# A nanobody interface with a TfoX N-terminal domain-containing protein

Target, a TfoX N-terminal domain-containing protein: MPARDDVPHVDLLDRIAADFADDPEVATGTMFRSPGLRVGGKIFAFLGFEGELIAKLPRERTEELVASGVARRVVMGKRTMREWIEFPPRPDRDATLALWRDIAREAHRYVDELRRAG

Starting nanobody (VHH): EVQLVESGGGVVQPGRSLRLSCAASGFEDQRLYDHWVRQAPGKGLEWIGNIRDSTRINYNPSLKSLVTISRDDSTNTLYLQMNSLRAEDTAIYYCAREVMGDDPDGDEEYWGKGTLVTVSS

Predicted complex (target, then binder):
Amino acid sequence: MPARDDVPHVDLLDRIAADFADDPEVATGTMFRSPGLRVGGKIFAFLGFEGELIAKLPRERTEELVASGVARRVVMGKRTMREWIEFPPRPDRDATLALWRDIAREAHRYVDELRRAG
Amino acid sequence: EVQLVESGGGVVQPGRSLRLSCAASGFEDQRLYDHWVRQAPGKGLEWIGNIRDSTRINYNPSLKSLVTISRDDSTNTLYLQMNSLRAEDTAIYYCAREVMGDDPDGDEEYWGKGTLVTVSS
Repeated sequence: MPARDDVPHVDLLDRIAADFADDPEVATGTMFRSPGLRVGGKIFAFLGFEGELIAKLPRERTEELVASGVARRVVMGKRTMREWIEFPPRPDRDATLALWRDIAREAHRYVDELRRAG
Repeated sequence: EVQLVESGGGVVQPGRSLRLSCAASGFEDQRLYDHWVRQAPGKGLEWIGNIRDSTRINYNPSLKSLVTISRDDSTNTLYLQMNSLRAEDTAIYYCAREVMGDDPDGDEEYWGKGTLVTVSS
């Protein structure tokens, strides 16, 4: 498999993962070269190979973030996803970490709620 | 019934080129990345590269000058072009697809059965 550090910004994902160190339901994992975070086995955030954070959020929230210009929609094949959006890194590393940390926290809550409800 | 089927493998002489195909069927607009991976005899899996769309193609740096990945959306077929083949390129070549849906369960990887390429005089 390719080396993990071939994916841009994996160090930022690791710092975000540390925020969840006390939650035994949260785990890190790699799908091919797409490092990501899971809660109860469900992915809530991961890095695309181009170095953007991809996260799952409620539809209304994704619409707000896209409208503000902070994020853009994920397209899978011919389909534009309703709840998956991507966040390009900002020019400043600390600004990127701050944004992605907040998004990961939101995504964690949402996916954790979905898996518990089902 | 989702399916990935590689083809185009076989015996080829050193210095020649070969194009592998991966036909996908049964997938319904959930593809994120398609990957090519190979496994040489007695070795682990080696990632060759992936493609998300025509502008998002990523390569293993050690293979970048030797391979080209492309995709034909009209036939749902993934391609791997390999040039200047050498004995060390002998391997089983696999395509794989990352699929993500709106369902948090949708973290699925699908693999083809592989196609054998033997580079031999």

The target site has a hydrophobic patch that includes Met31, Phe32, Phe46, Phe49, Met76 and Trp84. It also offers the acidic Glu50, Glu52 and Glu86 and the basic Arg38, Lys42 and Arg79. The binder meets this surface with all three CDR loops and part of its framework.

All structures and binding effects here are predictions, not measurements, and may be mistaken. Residues are numbered sequentially along each chain, without an antibody numbering scheme. Every swap is in the binder, and each mutant is built on and compared with the running best, initially the starting nanobody.

## The loops around target Glu50 and the hydrophobic patch

The mutant combining p.Asn58Ala and p.Pro104Tyr ranks worse and is set aside. In the running best, binder Asn58 in CDR2 hydrogen-bonds to target Glu50, and binder Pro104 in CDR3 rests against target Leu114. Alanine cannot make that bond, while tyrosine adds bulk and removes proline's backbone restraint. Either could matter, but the mutant cannot be placed reliably on the target.

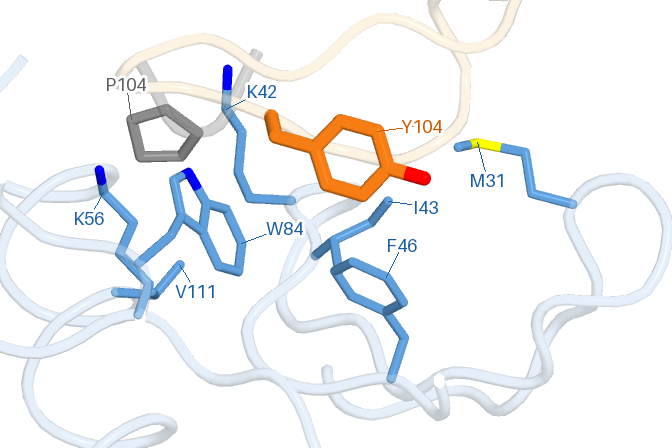
The p.Pro104Tyr swap laid onto the earlier pose near target Lys42, Ile43 and Val111, with the old side chain gray, the new one orange and target residues blue. Dashes in these pictures mark polar contacts in a single prediction; only those that persist from model to model count as bonds in the text.

On its own, p.Tyr33Met is predicted to destabilize the complex greatly. Binder Tyr33 in CDR1 lies against target Phe49 and Glu50, hydrogen-bonding to the Phe49 backbone and to Glu50. The methionine mutant yields no dependable pose, plausibly because a flexible, nonpolar chain replaces neither the flat ring nor its hydroxyl.

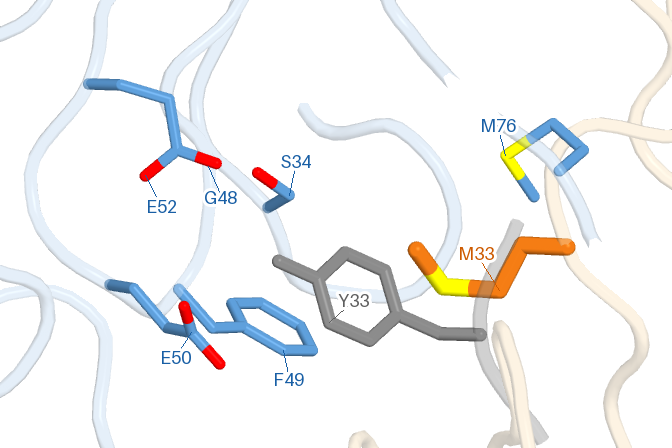
The p.Tyr33Met swap beside target Gly48, Phe49 and Glu50.

Together, p.Asp29Trp and p.His35Phe leave the ranking about the same and are not kept. In CDR1, binder residue 29 trades contact with target Lys78 for Arg79. Binder Phe35 touches target Phe32 and Phe49 as histidine does, suggesting that either ring suits these aromatic neighbours. Elsewhere, packing is lost between binder Tyr33 and target Glu50, and between binder Trp47 and target Phe49.

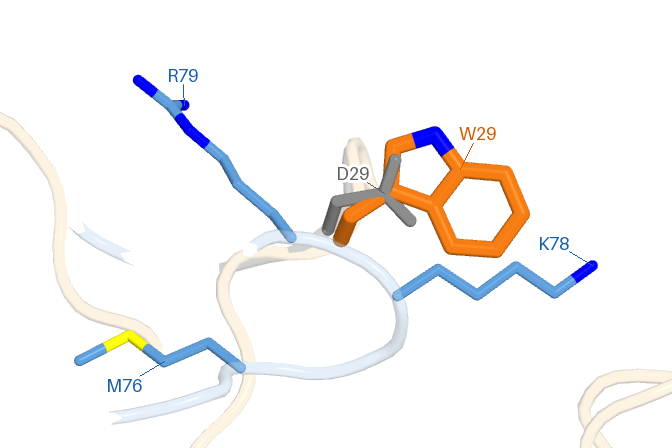
The p.Asp29Trp swap with target Met76, Lys78 and Arg79.

Pairing p.Arg52Met with p.Met100Phe is predicted to destabilize the complex. Binder Arg52 in CDR2 forms salt bridges with target Glu52 and Glu86, while binder Met100 in CDR3 nestles among target Met31, Phe46, Met76 and Trp84. The lost charge or the rigid new ring could be responsible, though the mutant's pose is too uncertain to tell.

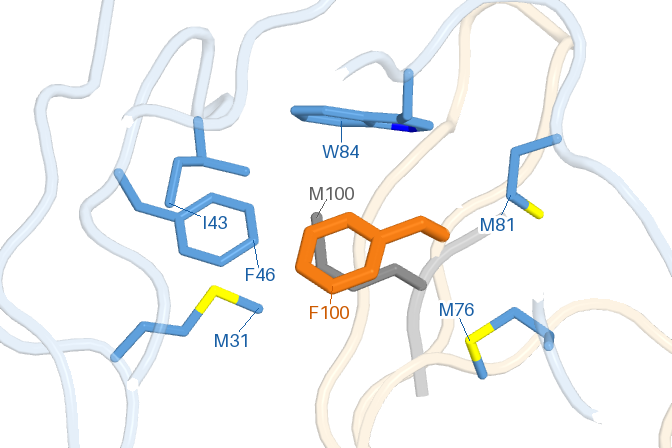
The p.Met100Phe swap among target Met31, Phe46, Met76 and Trp84.

With p.Tyr33His, the binder ranks far worse. Its new contacts cannot be modelled with confidence. Histidine is aromatic and can form hydrogen bonds, but it is shorter than tyrosine and may not reach the target's Phe49 backbone and Glu50 in the same way.

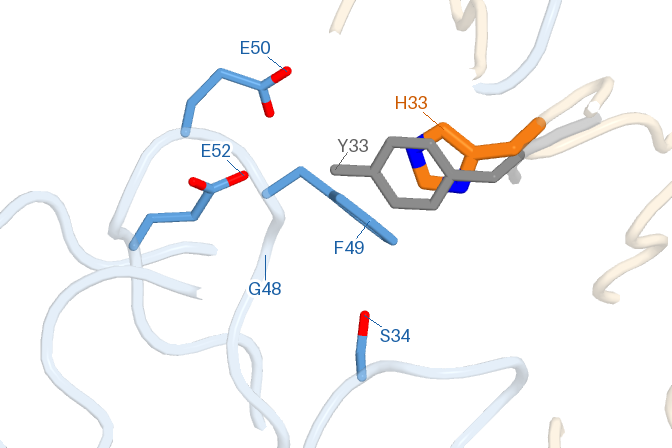
The p.Tyr33His swap near target Phe49, Glu50 and Glu52.

The combination of p.Arg31Lys and p.Tyr33Gly is predicted to destabilize the complex severely. Binder Arg31 makes a backbone-to-backbone hydrogen bond with target Gly77, which lysine could in principle retain. Glycine removes the whole side chain facing target Phe49 and Glu50. No trustworthy pose emerges, and although the other Tyr33 mutants point toward the glycine, its effect is not isolated.

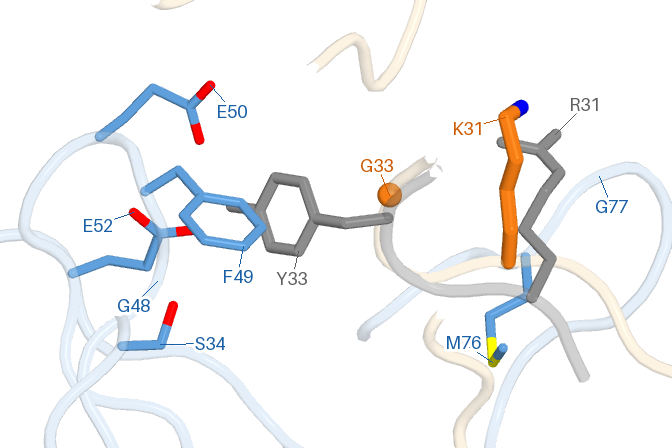
The p.Tyr33Gly and p.Arg31Lys swaps with target Phe49, Glu50, Met76 and Gly77.

## CDR3 beside target Phe32 and Trp84

The swap p.Glu109Asp makes no appreciable difference to the ranking and is not adopted. Binder residue 109 leans against target Phe32 as either glutamate or aspartate, so this contact appears to tolerate a shorter acidic side chain.

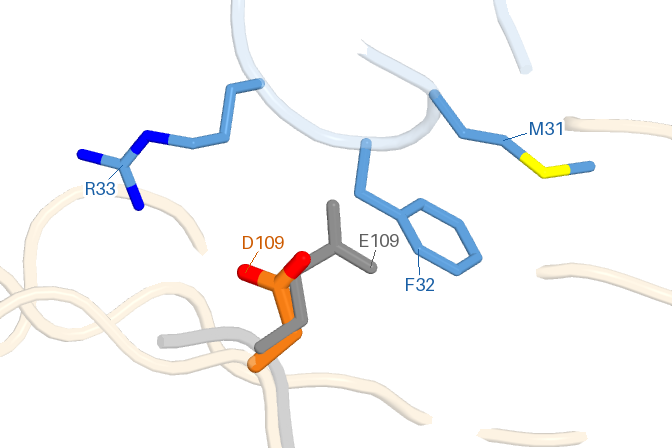
The p.Glu109Asp swap beside target Met31, Phe32 and Arg33.

The p.Gly101Pro mutant ranks about level with the running best, which stays unchanged. The backbone hydrogen bond from binder residue 101 to target Trp84 survives. Binder Glu108 gains contact with target Met31 and takes over the salt bridge to target Arg38 from binder Asp107, which also leaves target Ile43. Binder Arg31 loses its bond to target Gly77. These gains and losses may roughly cancel.

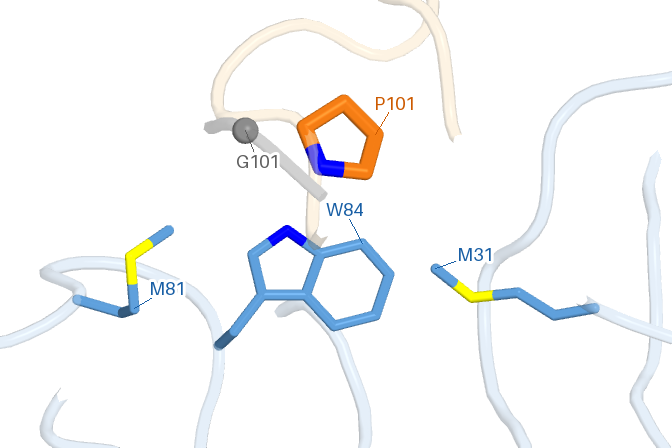
The p.Gly101Pro swap near target Met31, Met81 and Trp84.

## CDR1 and CDR2 across target Met76 and Phe49

Introducing p.Leu32Tyr is predicted to destabilize the complex substantially. Binder Leu32 in CDR1 sits against target Phe46 and Met76, a nonpolar setting suited to an aliphatic side chain. Tyrosine's shape and hydroxyl may fit poorly there, although no reliable pose is available to confirm this.

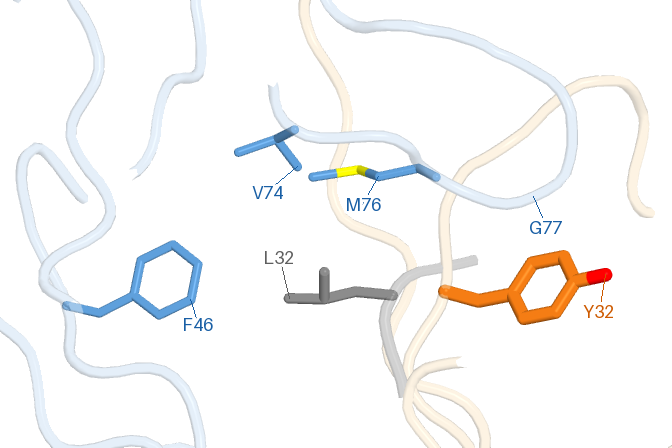
The p.Leu32Tyr swap laid onto the earlier pose, with target Phe46, Val74 and Met76.

A mutant carrying p.Asn50Met and p.Asn58Phe ranks worse. Binder Asn50 touches target Phe49, and binder Asn58 hydrogen-bonds to target Glu50. The swaps make CDR2 more hydrophobic and remove a polar partner of that glutamate, which may be the cost. The new contacts are uncertain, and neither swap can be singled out.

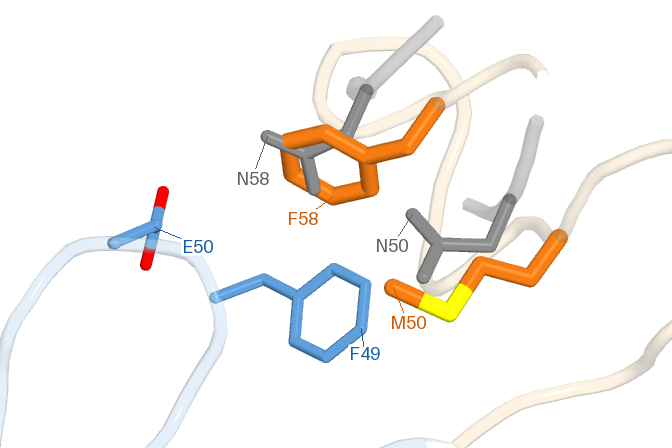
The p.Asn58Phe and p.Asn50Met swaps with target Phe49 and Glu50.

When p.Leu32Ile accompanies p.Arg56Tyr, the binder ranks far worse. Isoleucine stays hydrophobic but changes the branching presented to target Phe46 and Met76. Binder Arg56 touches target Glu50 and forms a salt bridge with target Glu86, close to the like charge of target Arg72. Tyrosine would remove both the attraction and the repulsion. Without a credible pose or either swap tested alone, the cause remains open.

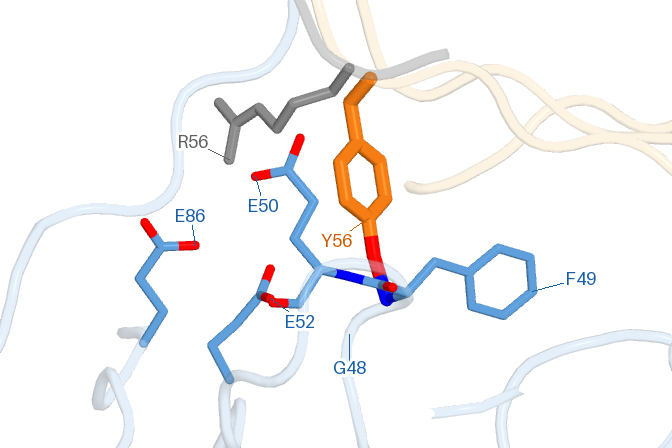
The p.Arg56Tyr swap near target Glu50, Glu52 and Glu86.

For p.Asp29Trp with p.Arg31Tyr, predicted stability is essentially unchanged, and the starting nanobody remains the running best. Binder residue 29 leaves target Lys78 and finds no lasting partner. Binder residue 31 exchanges its backbone bond to target Gly77 for contact with target Met76. Binder Tyr33 gains target Gly48, while binder Asn50 and Met100 lose target Phe49 and Met76, respectively. This end of CDR1 seems tolerant of change.

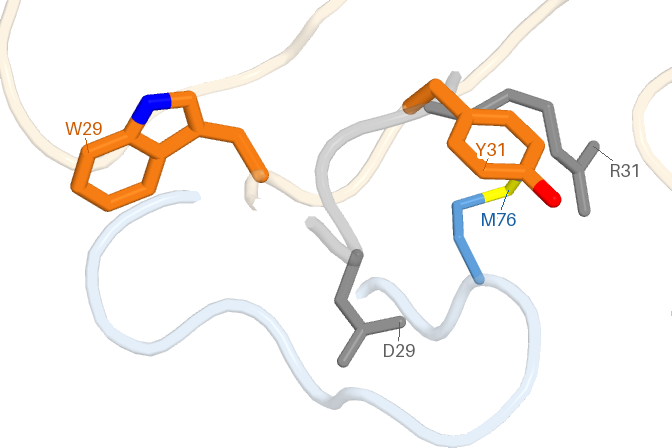
The p.Asp29Trp and p.Arg31Tyr swaps near target Met76, with the old binder laid onto the new pose.

## CDR3 and CDR1 around target Phe46 and Met76

The single swap p.Met100Ile is predicted to stabilize the complex, and this mutant becomes the running best. Binder Ile100 keeps contact with target Phe46, Met76 and Trp84 but not Met31, and the binder's framework Trp47 gains contact with target Phe32. Isoleucine is branched and less flexible than methionine, so it may fill this hydrophobic spot while giving up less freedom of movement. The earlier Phe100 mutant is compatible with a preference for a compact side chain, but it also lacks binder Arg52.

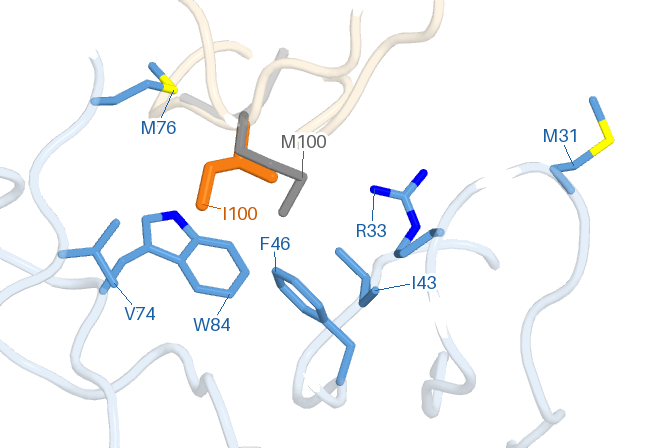
The p.Met100Ile swap among target Met31, Phe46, Met76 and Trp84.

Adding p.Arg31Ser and p.Gly101Pro gives a mutant that ranks better, so both join Ile100 in the running best. Beforehand, binder Arg31 only grazes target Met76 and Gly77, whereas Ser31 makes a backbone-to-backbone hydrogen bond with Gly77. Binder Gly101 only brushes target Lys56, Met81 and Trp84, and Pro101 has no persistent target contact.

Elsewhere, binder Tyr33 gains target Gly48, and binder Glu98 trades target Arg33 for contact with target Met31 and a hydrogen bond to target Ser34. Binder Val37 and Trp47 lose target Phe32. A smaller CDR1 residue and a stiffer CDR3 may help the loops settle. Proline alone is neutral in the starting nanobody, but that background differs, so the credit stays with the pair.

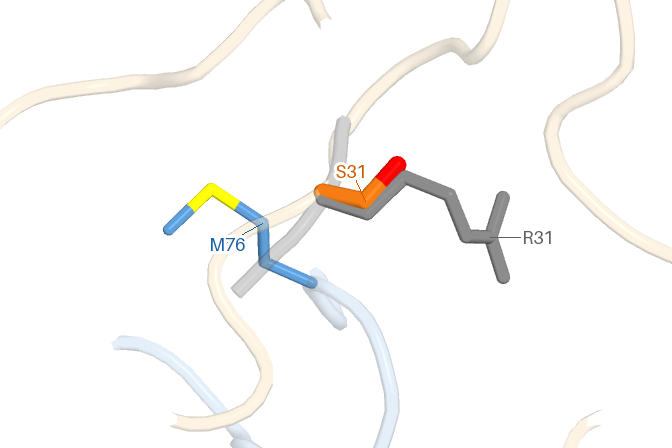
The p.Arg31Ser swap beside target Met76.

On this new background, p.Leu32Tyr ranks far worse. Binder Leu32 still lies against target Phe46 and Met76 in the running best, and the tyrosine mutant again has no convincing placement. The accepted swaps apparently do nothing to accommodate a ring here.

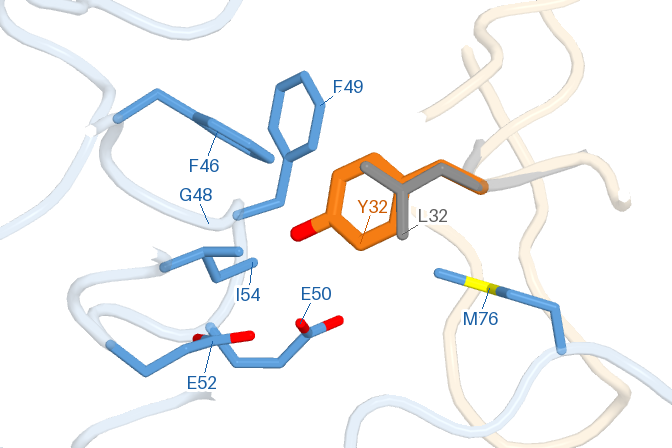
The p.Leu32Tyr swap with target Phe46, Ile54 and Met76.

Combining p.Gln30Asp and p.Asp107Tyr is predicted to destabilize the complex, and neither is kept. Binder Gln30 rests against target Met76, while Asp30 only skims target Met76 and Arg79. Binder Tyr107 reaches target Met31 and Ile43, where Asp107 has no consistent contact.

Binder Val37 regains target Phe32, and binder Asp102 gains target Met81 and a backbone hydrogen bond to target Lys56. However, Asp102 loses its salt bridge to target Arg79, and binder Glu98 loses target Met31 and Ser34. These losses may outweigh the added packing.

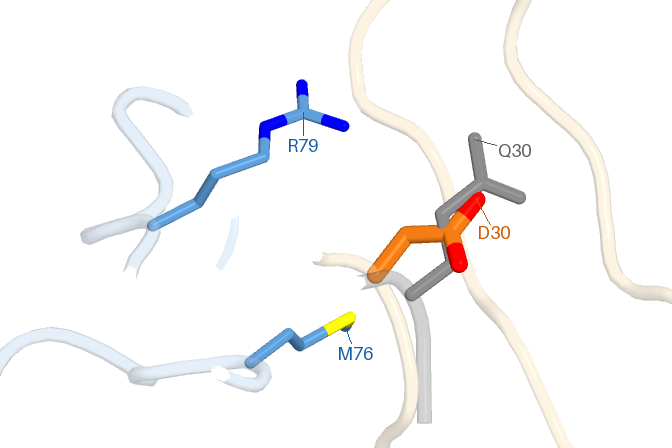
The p.Gln30Asp swap near target Met76 and Arg79.

With both p.Leu32Tyr and p.Asn58Tyr, the mutant ranks far worse and is discarded. It replaces the leucine facing target Phe46 and Met76 and the asparagine bonded to target Glu50, and its own pose is unresolved. Binder Tyr32 alone causes a large drop, so this says little about position 58.

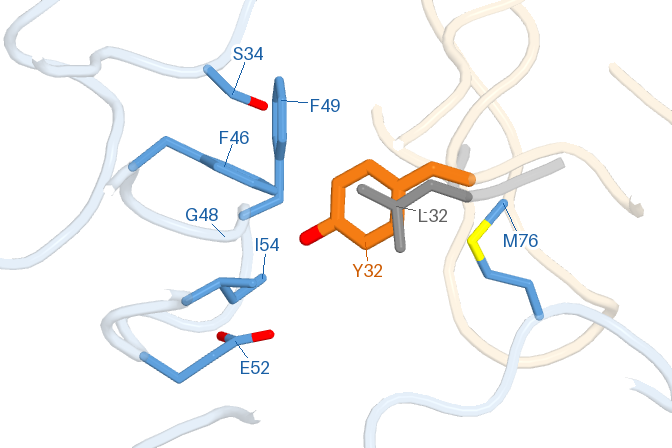
The p.Leu32Tyr swap near target Phe46, Phe49, Ile54 and Met76.

## The whole interface

The best design overall carries p.Arg31Ser, p.Met100Ile and p.Gly101Pro. It ranks far better than the starting nanobody, and its interface is predicted with moderate confidence.

Final nanobody: EVQLVESGGGVVQPGRSLRLSCAASGFEDQSLYDHWVRQAPGKGLEWIGNIRDSTRINYNPSLKSLVTISRDDSTNTLYLQMNSLRAEDTAIYYCAREVIPDDPDGDEEYWGKGTLVTVSS

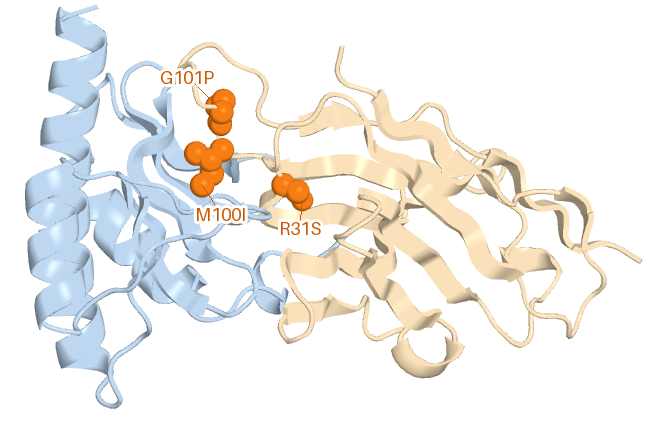
The whole final complex, with the target pale blue, the binder pale orange and side chains that differ from the start shown as orange spheres.

The predictions favor aliphatic side chains against target Phe46 and Met76: leucine at binder position 32 and isoleucine at 100. In the final model, Ile100 also reaches target Met31, Met81 and Trp84. At binder position 33 they favor tyrosine, which combines packing with hydrogen bonds at target Phe49 and Glu50. Binder Ser31 and Pro101 are favored as a pair.

Around this core, the modelled interface matches charges. Binder Arg52 and Arg56 face the target's glutamates, while binder Asp102, Asp105 and Glu108 pair with target Arg79, Lys42 and Arg38, respectively. Binder Asn58 supplies a polar partner for target Glu50. Mutants that replace Arg52, Arg56 or Asn58 all rank worse, though always with a second swap present, so the case for keeping each is less direct.

Binder positions 29, 35 and 109 accept the swaps tried without a clear predicted gain. The predictions argue most strongly against replacing binder Tyr33 or putting tyrosine at position 32, and more tentatively against adding aromatic bulk at the expense of existing hydrogen bonds and salt bridges.